The target was a FAD-dependent blue-light sensor (BLUF) protein from Sphingomonas, or possibly one domain of it. The site was a largely helical surface toward its C-terminal end, with adjoining loops, and the binder was an antibody Fv. Everything said here about structures and binding comes from computational prediction, not from measurement.

Target sequence: MLRRIIYISKSRMGPDPSGIAAIVSSSISRNAKTDVTGMLWADGHHFAQVLEGDPSAVEQTMGRIRTDLRHADIEVLFDRQVSSRQFGQWSMRRAADDEESARGSAFIIGFALNIPTAPAQRLYQIVLASDEQGK

Starting design: VH: EVQLVESGGDLVKPGGSLKLSCAASRFDVEDFIMSWVRQTPDKRLEWVATIRADSSVGYYPDSVKGRFTISRDNAKNTLYLQMSSLRSEDTAMYYCARLNIVYLAYWGQGTSVTVSS VL: DVVMTQTPLSLPVSLGDQASISCRSSQSLLYSNGINLLHWYLQKPGQSPKVLMYKASNRASGVSDRFSGSGSGTDFTLKISRVEAEDLGVYFCSQTDGYTMTFGAGTKLELK

Predicted complex (target, then binder):
Amino acid sequence: MLRRIIYISKSRMGPDPSGIAAIVSSSISRNAKTDVTGMLWADGHHFAQVLEGDPSAVEQTMGRIRTDLRHADIEVLFDRQVSSRQFGQWSMRRAADDEESARGSAFIIGFALNIPTAPAQRLYQIVLASDEQGK
Amino acid sequence: EVQLVESGGDLVKPGGSLKLSCAASRFDVEDFIMSWVRQTPDKRLEWVATIRADSSVGYYPDSVKGRFTISRDNAKNTLYLQMSSLRSEDTAMYYCARLNIVYLAYWGQGTSVTVSS
Amino acid sequence: DVVMTQTPLSLPVSLGDQASISCRSSQSLLYSNGINLLHWYLQKPGQSPKVLMYKASNRASGVSDRFSGSGSGTDFTLKISRVEAEDLGVYFCSQTDGYTMTFGAGTKLELK
């Protein structure tokens, strides 16, 4: 019924935070129309993202993500059907120092630490280092 | 507002057992990394246990490993610390805390454990 | 285990003074992405500890801009530009990797 994808990527953006804000804004608009939800972590060098929704809508979103020149080296760590959303509150949210981001980050950390692979270790490090001025 | 309320601290004899509770409000304990931290009489802080979100796996320093067990009851929204084989050096104020990823964002008021003959 | 060493252990001040607290770790707290996993907590008299700074230089919500954190790797500093009565208490530095954590012995900020 629902599909969840978790992936990491290498950013091709410079350190300028305005580019990330644009990514989030356009993701909110597109995802709201297709009932896709998720969260984005950015540490300045990498992205990590989770997407949830109808399988065909998630596939369409991933198609746009795979061709986005603002990042490279996409590694998918999770791509499965799930029974419920963990990130259903947002069409897209950049993780910040707030309650809802802390909940989402704790879920991803729990996922990453159960998988003894190099990509999962990188996901863990991206989430640990993710910092958004939201205070 | 997030609240954490510890209970169950008591005076116990060496070798005894005790179970501490931490009732959580305004968030679900299953969604977060939760820890126990103690403050010994010399006012030092020592980490004693962590439990991951969506997991029953606990992590412990060597000083308490094998003697202490962290757990939670999601239906009661309560975190636990089961302590056994207690020693005088386990005397402390025990705090329940919730991590915001890597730091202890919320702390309870603490519950006092004294281990003495 | 990572050992955290704070100096001084006691810091007498007058209100309005600048204050500086040092924290040194036995191992680097710098991750390859440039982030230092070093945190500061303040325990005011009769209260539980409360987060003050995280990842070396980020102020927790509601913390005055009189507080600043600096340093990298093994050497870190917390500064208070003008001490107020509400700042009195014990300051702890801490490291964590998300599972384990260790704390410095604390620095008591107190009136002369």

Binder residues carry the prefix H: (heavy chain) or L: (light chain), and target residues have none. Numbering is sequential along each chain and follows no antibody scheme.

In the starting model, CDR-H1 lay against A102 and R103, and CDR-H2 against A106, L113 and N114. CDR-H3 made polar contacts with D97 and E99 and rested on S105 and L128. The light chain reached D97, L113 and the stretch from Y124 to S130.

## Candidate 1

L:D97N, in CDR-L3, was predicted to strengthen binding relative to the starting design. The aspartate had hydrogen-bonded to Y124 through its backbone, whereas the asparagine only grazed that residue. Elsewhere, H:D31 lost its salt bridge to R103. These contacts did not explain the gain, although removing a negative charge may have suited a site with several acidic residues. The edit was carried forward.

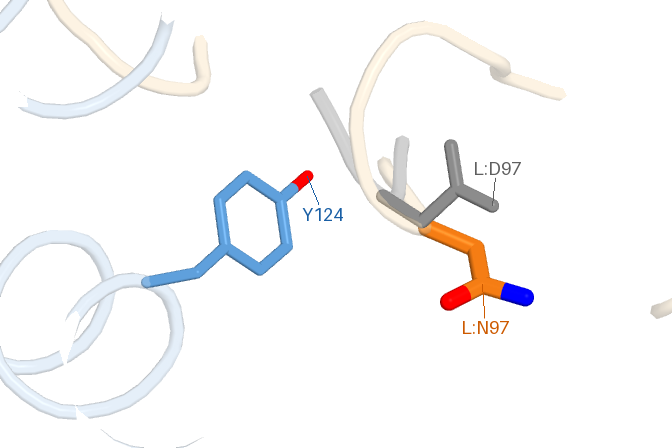
L:D97N beside Y124, with the old side chain in gray, the new one in orange and target residues in blue. These views use one predicted model apiece and draw its polar contacts as dashes; a bond that most other predictions lack is treated as absent in the text.

## Candidate 2

L:N33F + L:I35V + L:G98N was predicted to weaken binding sharply compared with the best design so far. In CDR-L1, L:N33 had touched D43 and hydrogen-bonded to its backbone, and L:I35 had rested on A129. In CDR-L3, the backbone of L:G98 had bonded to Y124. The candidate could not be placed reliably on the target, so its contacts were unknown. Phenylalanine cannot reproduce an amide's hydrogen bond, but no single edit could be blamed, and all were dropped.

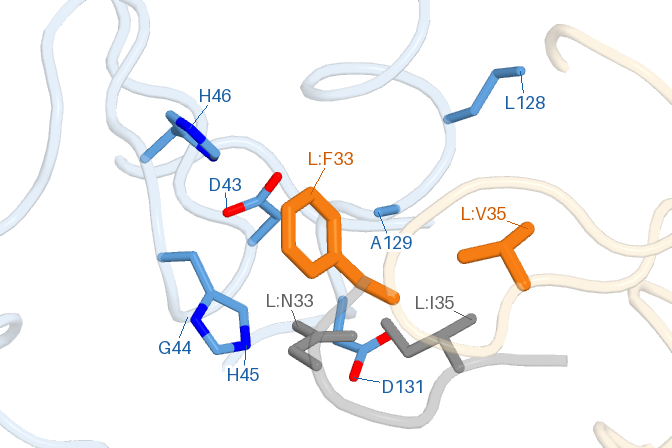
L:N33F and L:I35V, with target residues including D43, L128 and A129.

## Candidate 3

A large weakening of binding was predicted for H:D31E + H:I101L. Previously, H:D31 in CDR-H1 had lain against R103, and H:I101 in CDR-H3 against S105 and L128. No trustworthy arrangement of the complex emerged after the edits. Both preserved chemical character while changing length or branching, which suggested that shape mattered at one or both positions. Neither was kept.

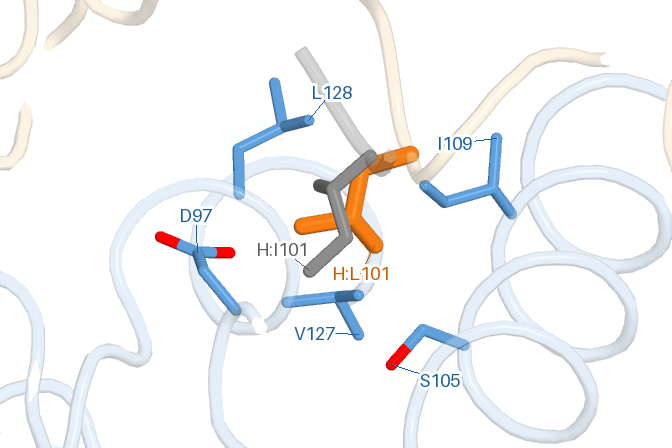
H:I101L near S105, I109 and L128.

## Candidate 4

L:N33F + L:G98R was predicted to weaken binding greatly and was discarded. With no dependable model of the complex, the fate of the hydrogen bonds from L:N33 to D43 and from L:G98 to Y124 was unknown. Like candidate 2, this one put an aromatic ring at L:33 and replaced the glycine at L:98. The ring may have fitted poorly, or CDR-L3 may have needed glycine's small size and backbone freedom. The results could not separate these possibilities.

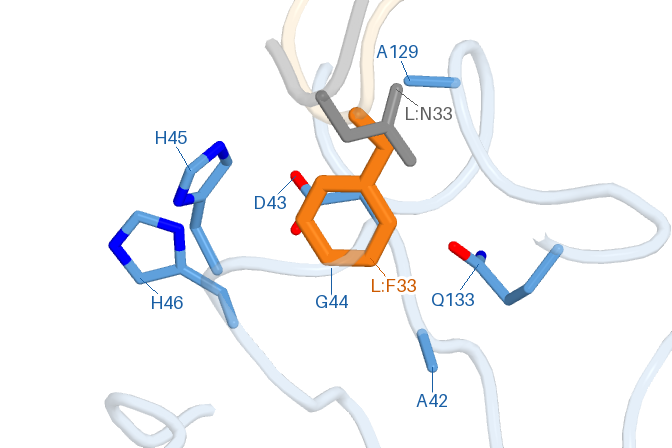
L:N33F laid onto the earlier design's pose, near D43, H45 and A129.

## Candidate 5

Predicted binding strengthened with H:I101V. The isoleucine had contacted S105 and L128, and the valine retained only L128. Meanwhile, H:R52 came to rest on L113 and L:Y99 on Y124, while H:D54 left G110. Valine keeps isoleucine's branch next to the backbone but is one carbon smaller, which may have let the surrounding loops settle against the helices. This candidate became the best design so far.

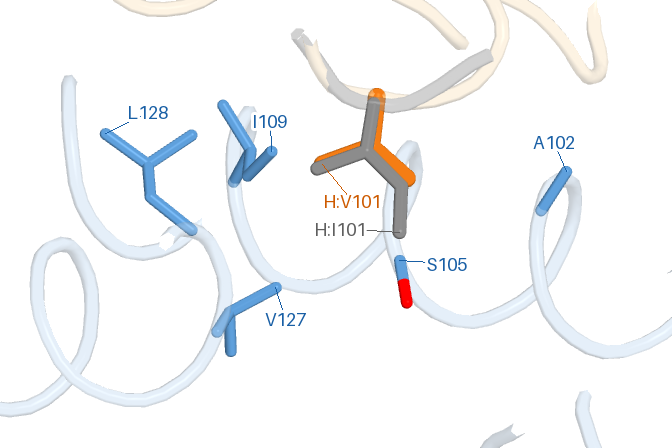
H:I101V among S105, I109 and L128.

## Candidate 6

H:D31R was predicted to weaken binding. The arginine still lay against R103, as the aspartate had, but now brought a positive charge close to another. Repulsion was the likely cause, and the aspartate was retained.

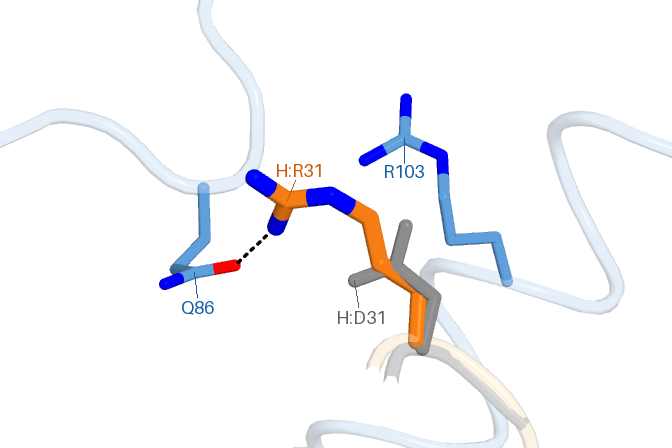
H:D31R with Q86 and R103.

## Candidate 7

The CDR-H2 pair H:R52Y + H:D54A was predicted to weaken binding substantially. H:R52 had contacted L113 and N114 and hydrogen-bonded to the latter, whereas the tyrosine lay on I109 and L113 without that bond. The alanine sat against F107, which the aspartate had only brushed. A backbone hydrogen bond to Y124 also passed from L:N97 to L:G98. The added nonpolar contacts apparently did not compensate for the altered shape and polarity of the loop, and both edits were rejected.

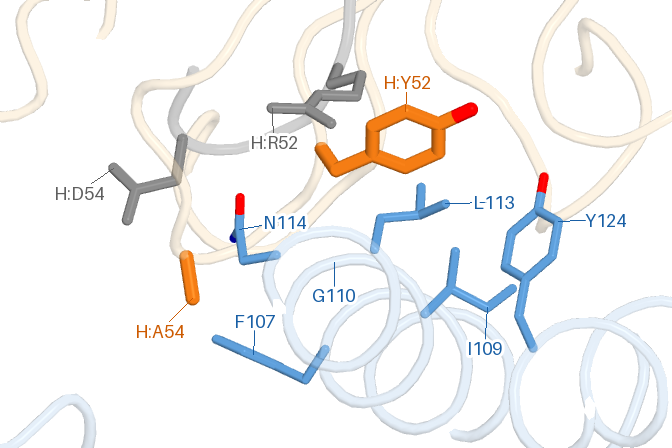
H:R52Y and H:D54A near F107, I109, L113 and N114.

## Candidate 8

H:R52Q left predicted binding about the same. The glutamine stayed on L113 but lost N114. In addition, H:V101 moved off L128, and L:N33 lost its hydrogen bond to the D43 backbone. The arginine's charge and its bond to N114 therefore seemed dispensable, pointing to the tyrosine ring or H:D54A as the more likely problem in candidate 7. The edit was not adopted.

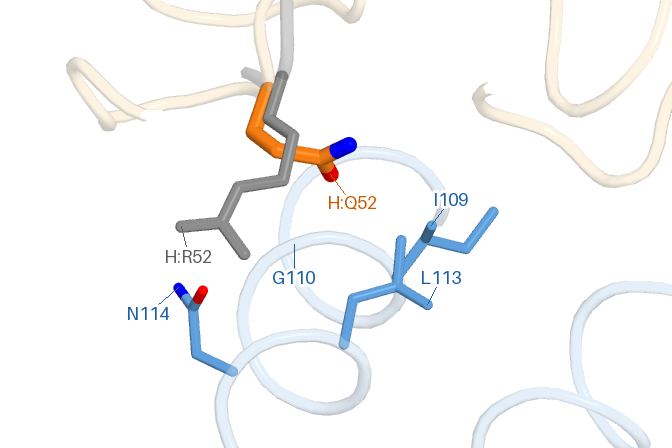
H:R52Q beside G110, L113 and N114.

## Candidate 9

With L:Y31K, in CDR-L1, binding was predicted to weaken markedly. The tyrosine had lain against Q125, which the lysine scarcely reached. L:S32 and L:N33 formed hydrogen bonds to Q125 and its backbone, respectively, and H:V101 met I109. However, L:N33 left D43 and H:R52 left L113. A flexible, charged side chain may have been a poor substitute for the ring's direct contact with Q125. The best design so far was unchanged.

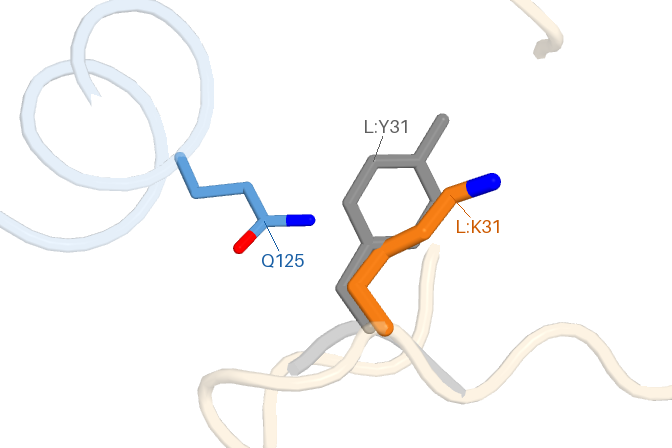
L:Y31K beside Q125, with the old binder laid onto the new pose.

## Candidate 10

H:A105K + L:Y31Q + L:Y99F was predicted to strengthen binding. In CDR-H3, H:A105 had made no lasting target contact, but the lysine formed a salt bridge with E99. L:Q31 hydrogen-bonded to Q125, where the tyrosine had simply rested against it. In CDR-L3, L:F99 kept the contact with L113 and gave up Y124.

The binder also shifted on the target. L:N33 left D43 for the Q125 backbone, L:K55 formed a salt bridge with D131, and H:R52 moved off L113. Charge pairing at E99 and amide pairing at Q125 were both plausible contributors, though neither was isolated. Taken with candidate 9, the result suggested that L:31 needed to engage Q125 but did not need a ring. All three edits were carried forward.

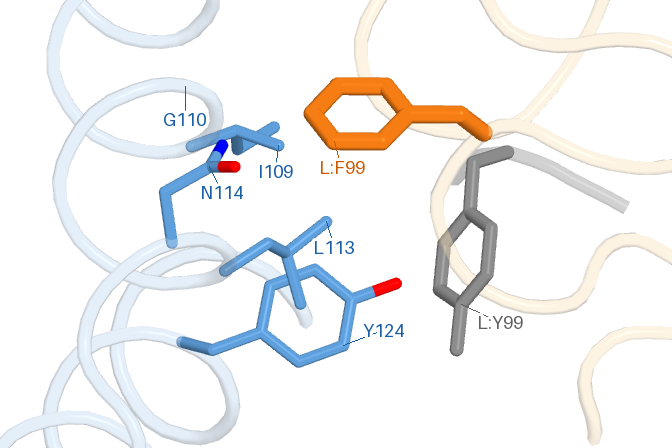
L:Y99F near G110, L113 and Y124.

## Candidate 11

Binding was predicted to weaken severely with H:I33L + H:Y59G. H:I33 in CDR-H1 had sat on A106 and I109, and H:Y59 in CDR-H2 had hydrogen-bonded to N114. Neither replacement held a target contact, and H:A53 and H:D54 came away from A106 and F107, respectively. Leucine's different branching and the removal of the tyrosine side chain could each have loosened the heavy chain's hold on this helix. Both edits were dropped.

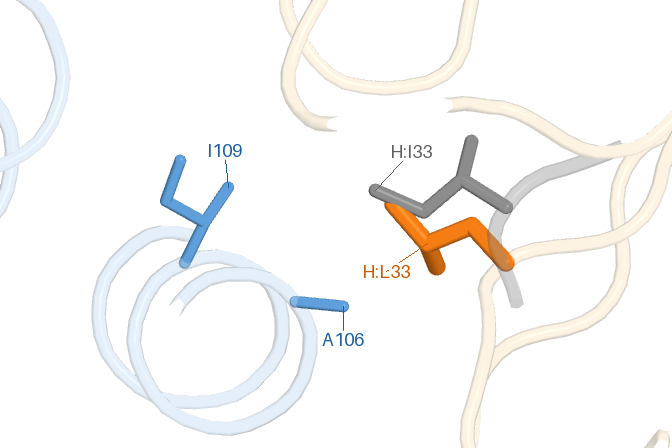
H:I33L beside A106 and I109.

## Candidate 12

L:S57D, in CDR-L2, made essentially no difference to predicted binding. Neither the serine nor the aspartate contacted the target consistently, so the added charge apparently found no partner. The serine stayed.

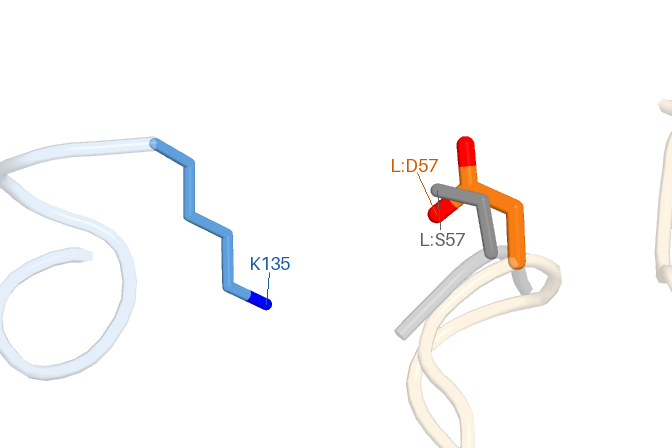
L:S57D with K135.

## Candidate 13

A strengthening of binding was predicted for H:V57K + H:N100H. H:V57 in CDR-H2 had no stable contact, whereas the lysine hydrogen-bonded to N114, and H:R52 gave up its own bond to that residue. In CDR-H3, H:N100 had only skimmed D97 and A102. The histidine hydrogen-bonded to D97 and lay against A102, a combination suited to a polar ring. Either edit could have supplied the gain, and both entered the best design so far.

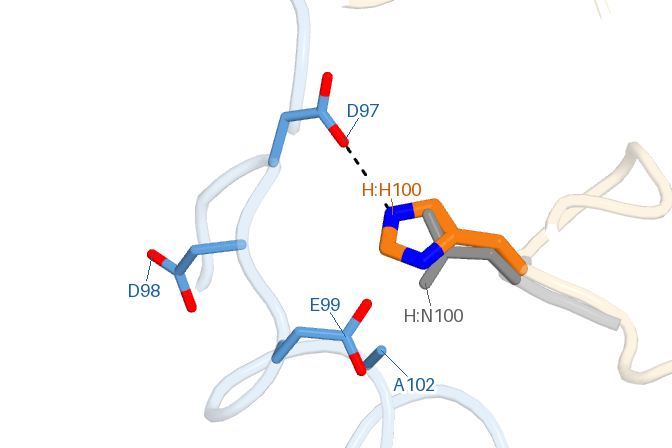
H:N100H near D97, E99 and A102.

## Candidate 14

H:D31N + L:N58V + L:F99V was predicted to weaken binding by a wide margin. H:N31 stayed against R103 but lacked the complementary charge. In CDR-L2, L:N58 had hydrogen-bonded to E132 and K135, whereas the valine merely grazed E132. L:F99 had covered G110 and L113, and its smaller replacement hardly reached L113.

H:K57 and H:Y59 also lost their bonds to N114. H:R52 regained its bond there, H:V101 met I109 and the L:N97 backbone bonded to Y124, but these gains apparently fell short. Each edit removed a plausibly useful feature, so the cause remained unresolved, and none was kept.

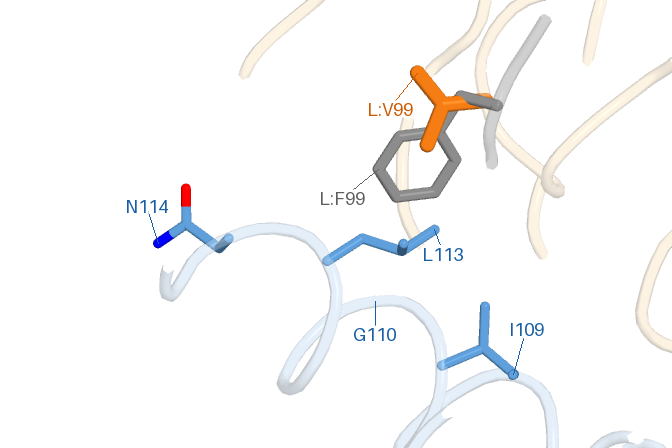
L:F99V near I109, G110 and L113.

## Candidate 15

Predicted binding was nearly unchanged by L:I35L. The leucine preserved the contacts with L128 and A129 and added E132, while the hydrogen bonds from H:D54 to Q86 and from L:N58 to K135 disappeared. This position seemed to accept either branching pattern, and the isoleucine was retained.

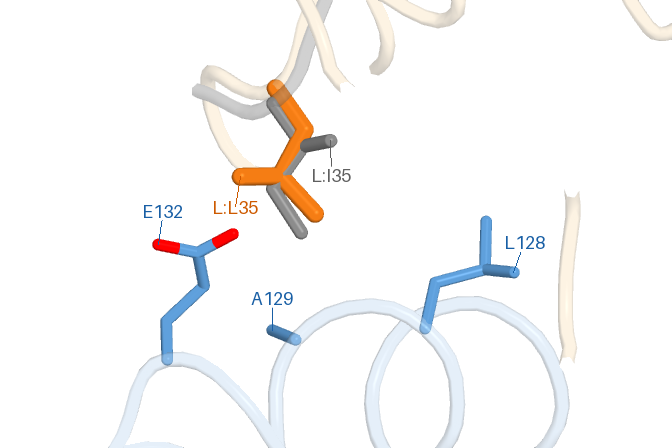
L:I35L beside L128, A129 and E132.

## Final design

Candidate 13 was the best overall, carrying H:V57K + H:N100H + H:I101V + H:A105K + L:Y31Q + L:D97N + L:Y99F. It was predicted to bind much more strongly than the starting design, and its interface was modelled with confidence.

Final design: VH: EVQLVESGGDLVKPGGSLKLSCAASRFDVEDFIMSWVRQTPDKRLEWVATIRADSSKGYYPDSVKGRFTISRDNAKNTLYLQMSSLRSEDTAMYYCARLHVVYLKYWGQGTSVTVSS VL: DVVMTQTPLSLPVSLGDQASISCRSSQSLLQSNGINLLHWYLQKPGQSPKVLMYKASNRASGVSDRFSGSGSGTDFTLKISRVEAEDLGVYFCSQTNGFTMTFGAGTKLELK

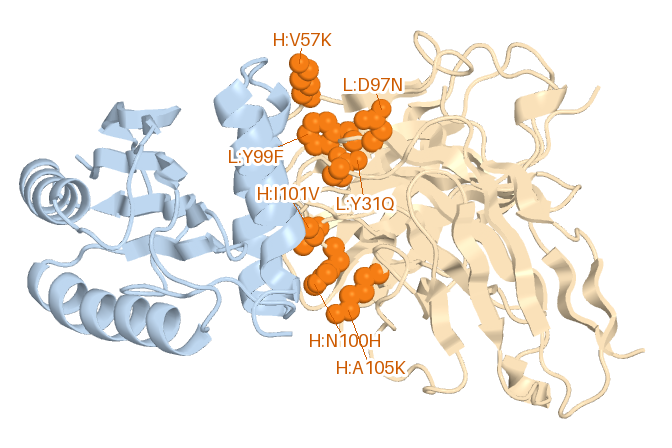
The final complex, with the target in pale blue, the binder in pale orange and side chains that differ from the start as orange spheres.

## What the predictions favor

The predictions favored well-fitted nonpolar contacts along the helices. H:F32 covered A102 and R103, H:I33 and H:A53 met A106, and the ring of L:F99 lay on G110 and L113. L:I35 and L:L37 met L128, with leucine also tolerated at L:35. Valine was preferred to isoleucine at H:101.

Around these contacts, the favored designs matched the target's charges and polar groups. H:R98 and H:K105 paired with E99, L:K55 paired with D131 and E132, and H:D31 sat beside R103. Hydrogen bonds ran from H:H100 and L:Y54 to D97, from H:K57 and H:Y59 to N114, from L:Q31 and L:N33 to Q125, and from L:N58 to E132 and K135. Asparagine was preferred to aspartate at L:97, for unclear reasons. Several of these residues arrived together or were never varied alone, so their individual contributions remained uncertain.

The clearest things to avoid were arginine at H:31, facing R103, and lysine at L:31, facing Q125. Combined edits also argued, less directly, against aromatic rings at L:33 or H:52, against replacing L:G98, H:I33 or L:F99 with poorly fitting side chains, and against removing the polar groups of H:D54, H:Y59 or L:N58.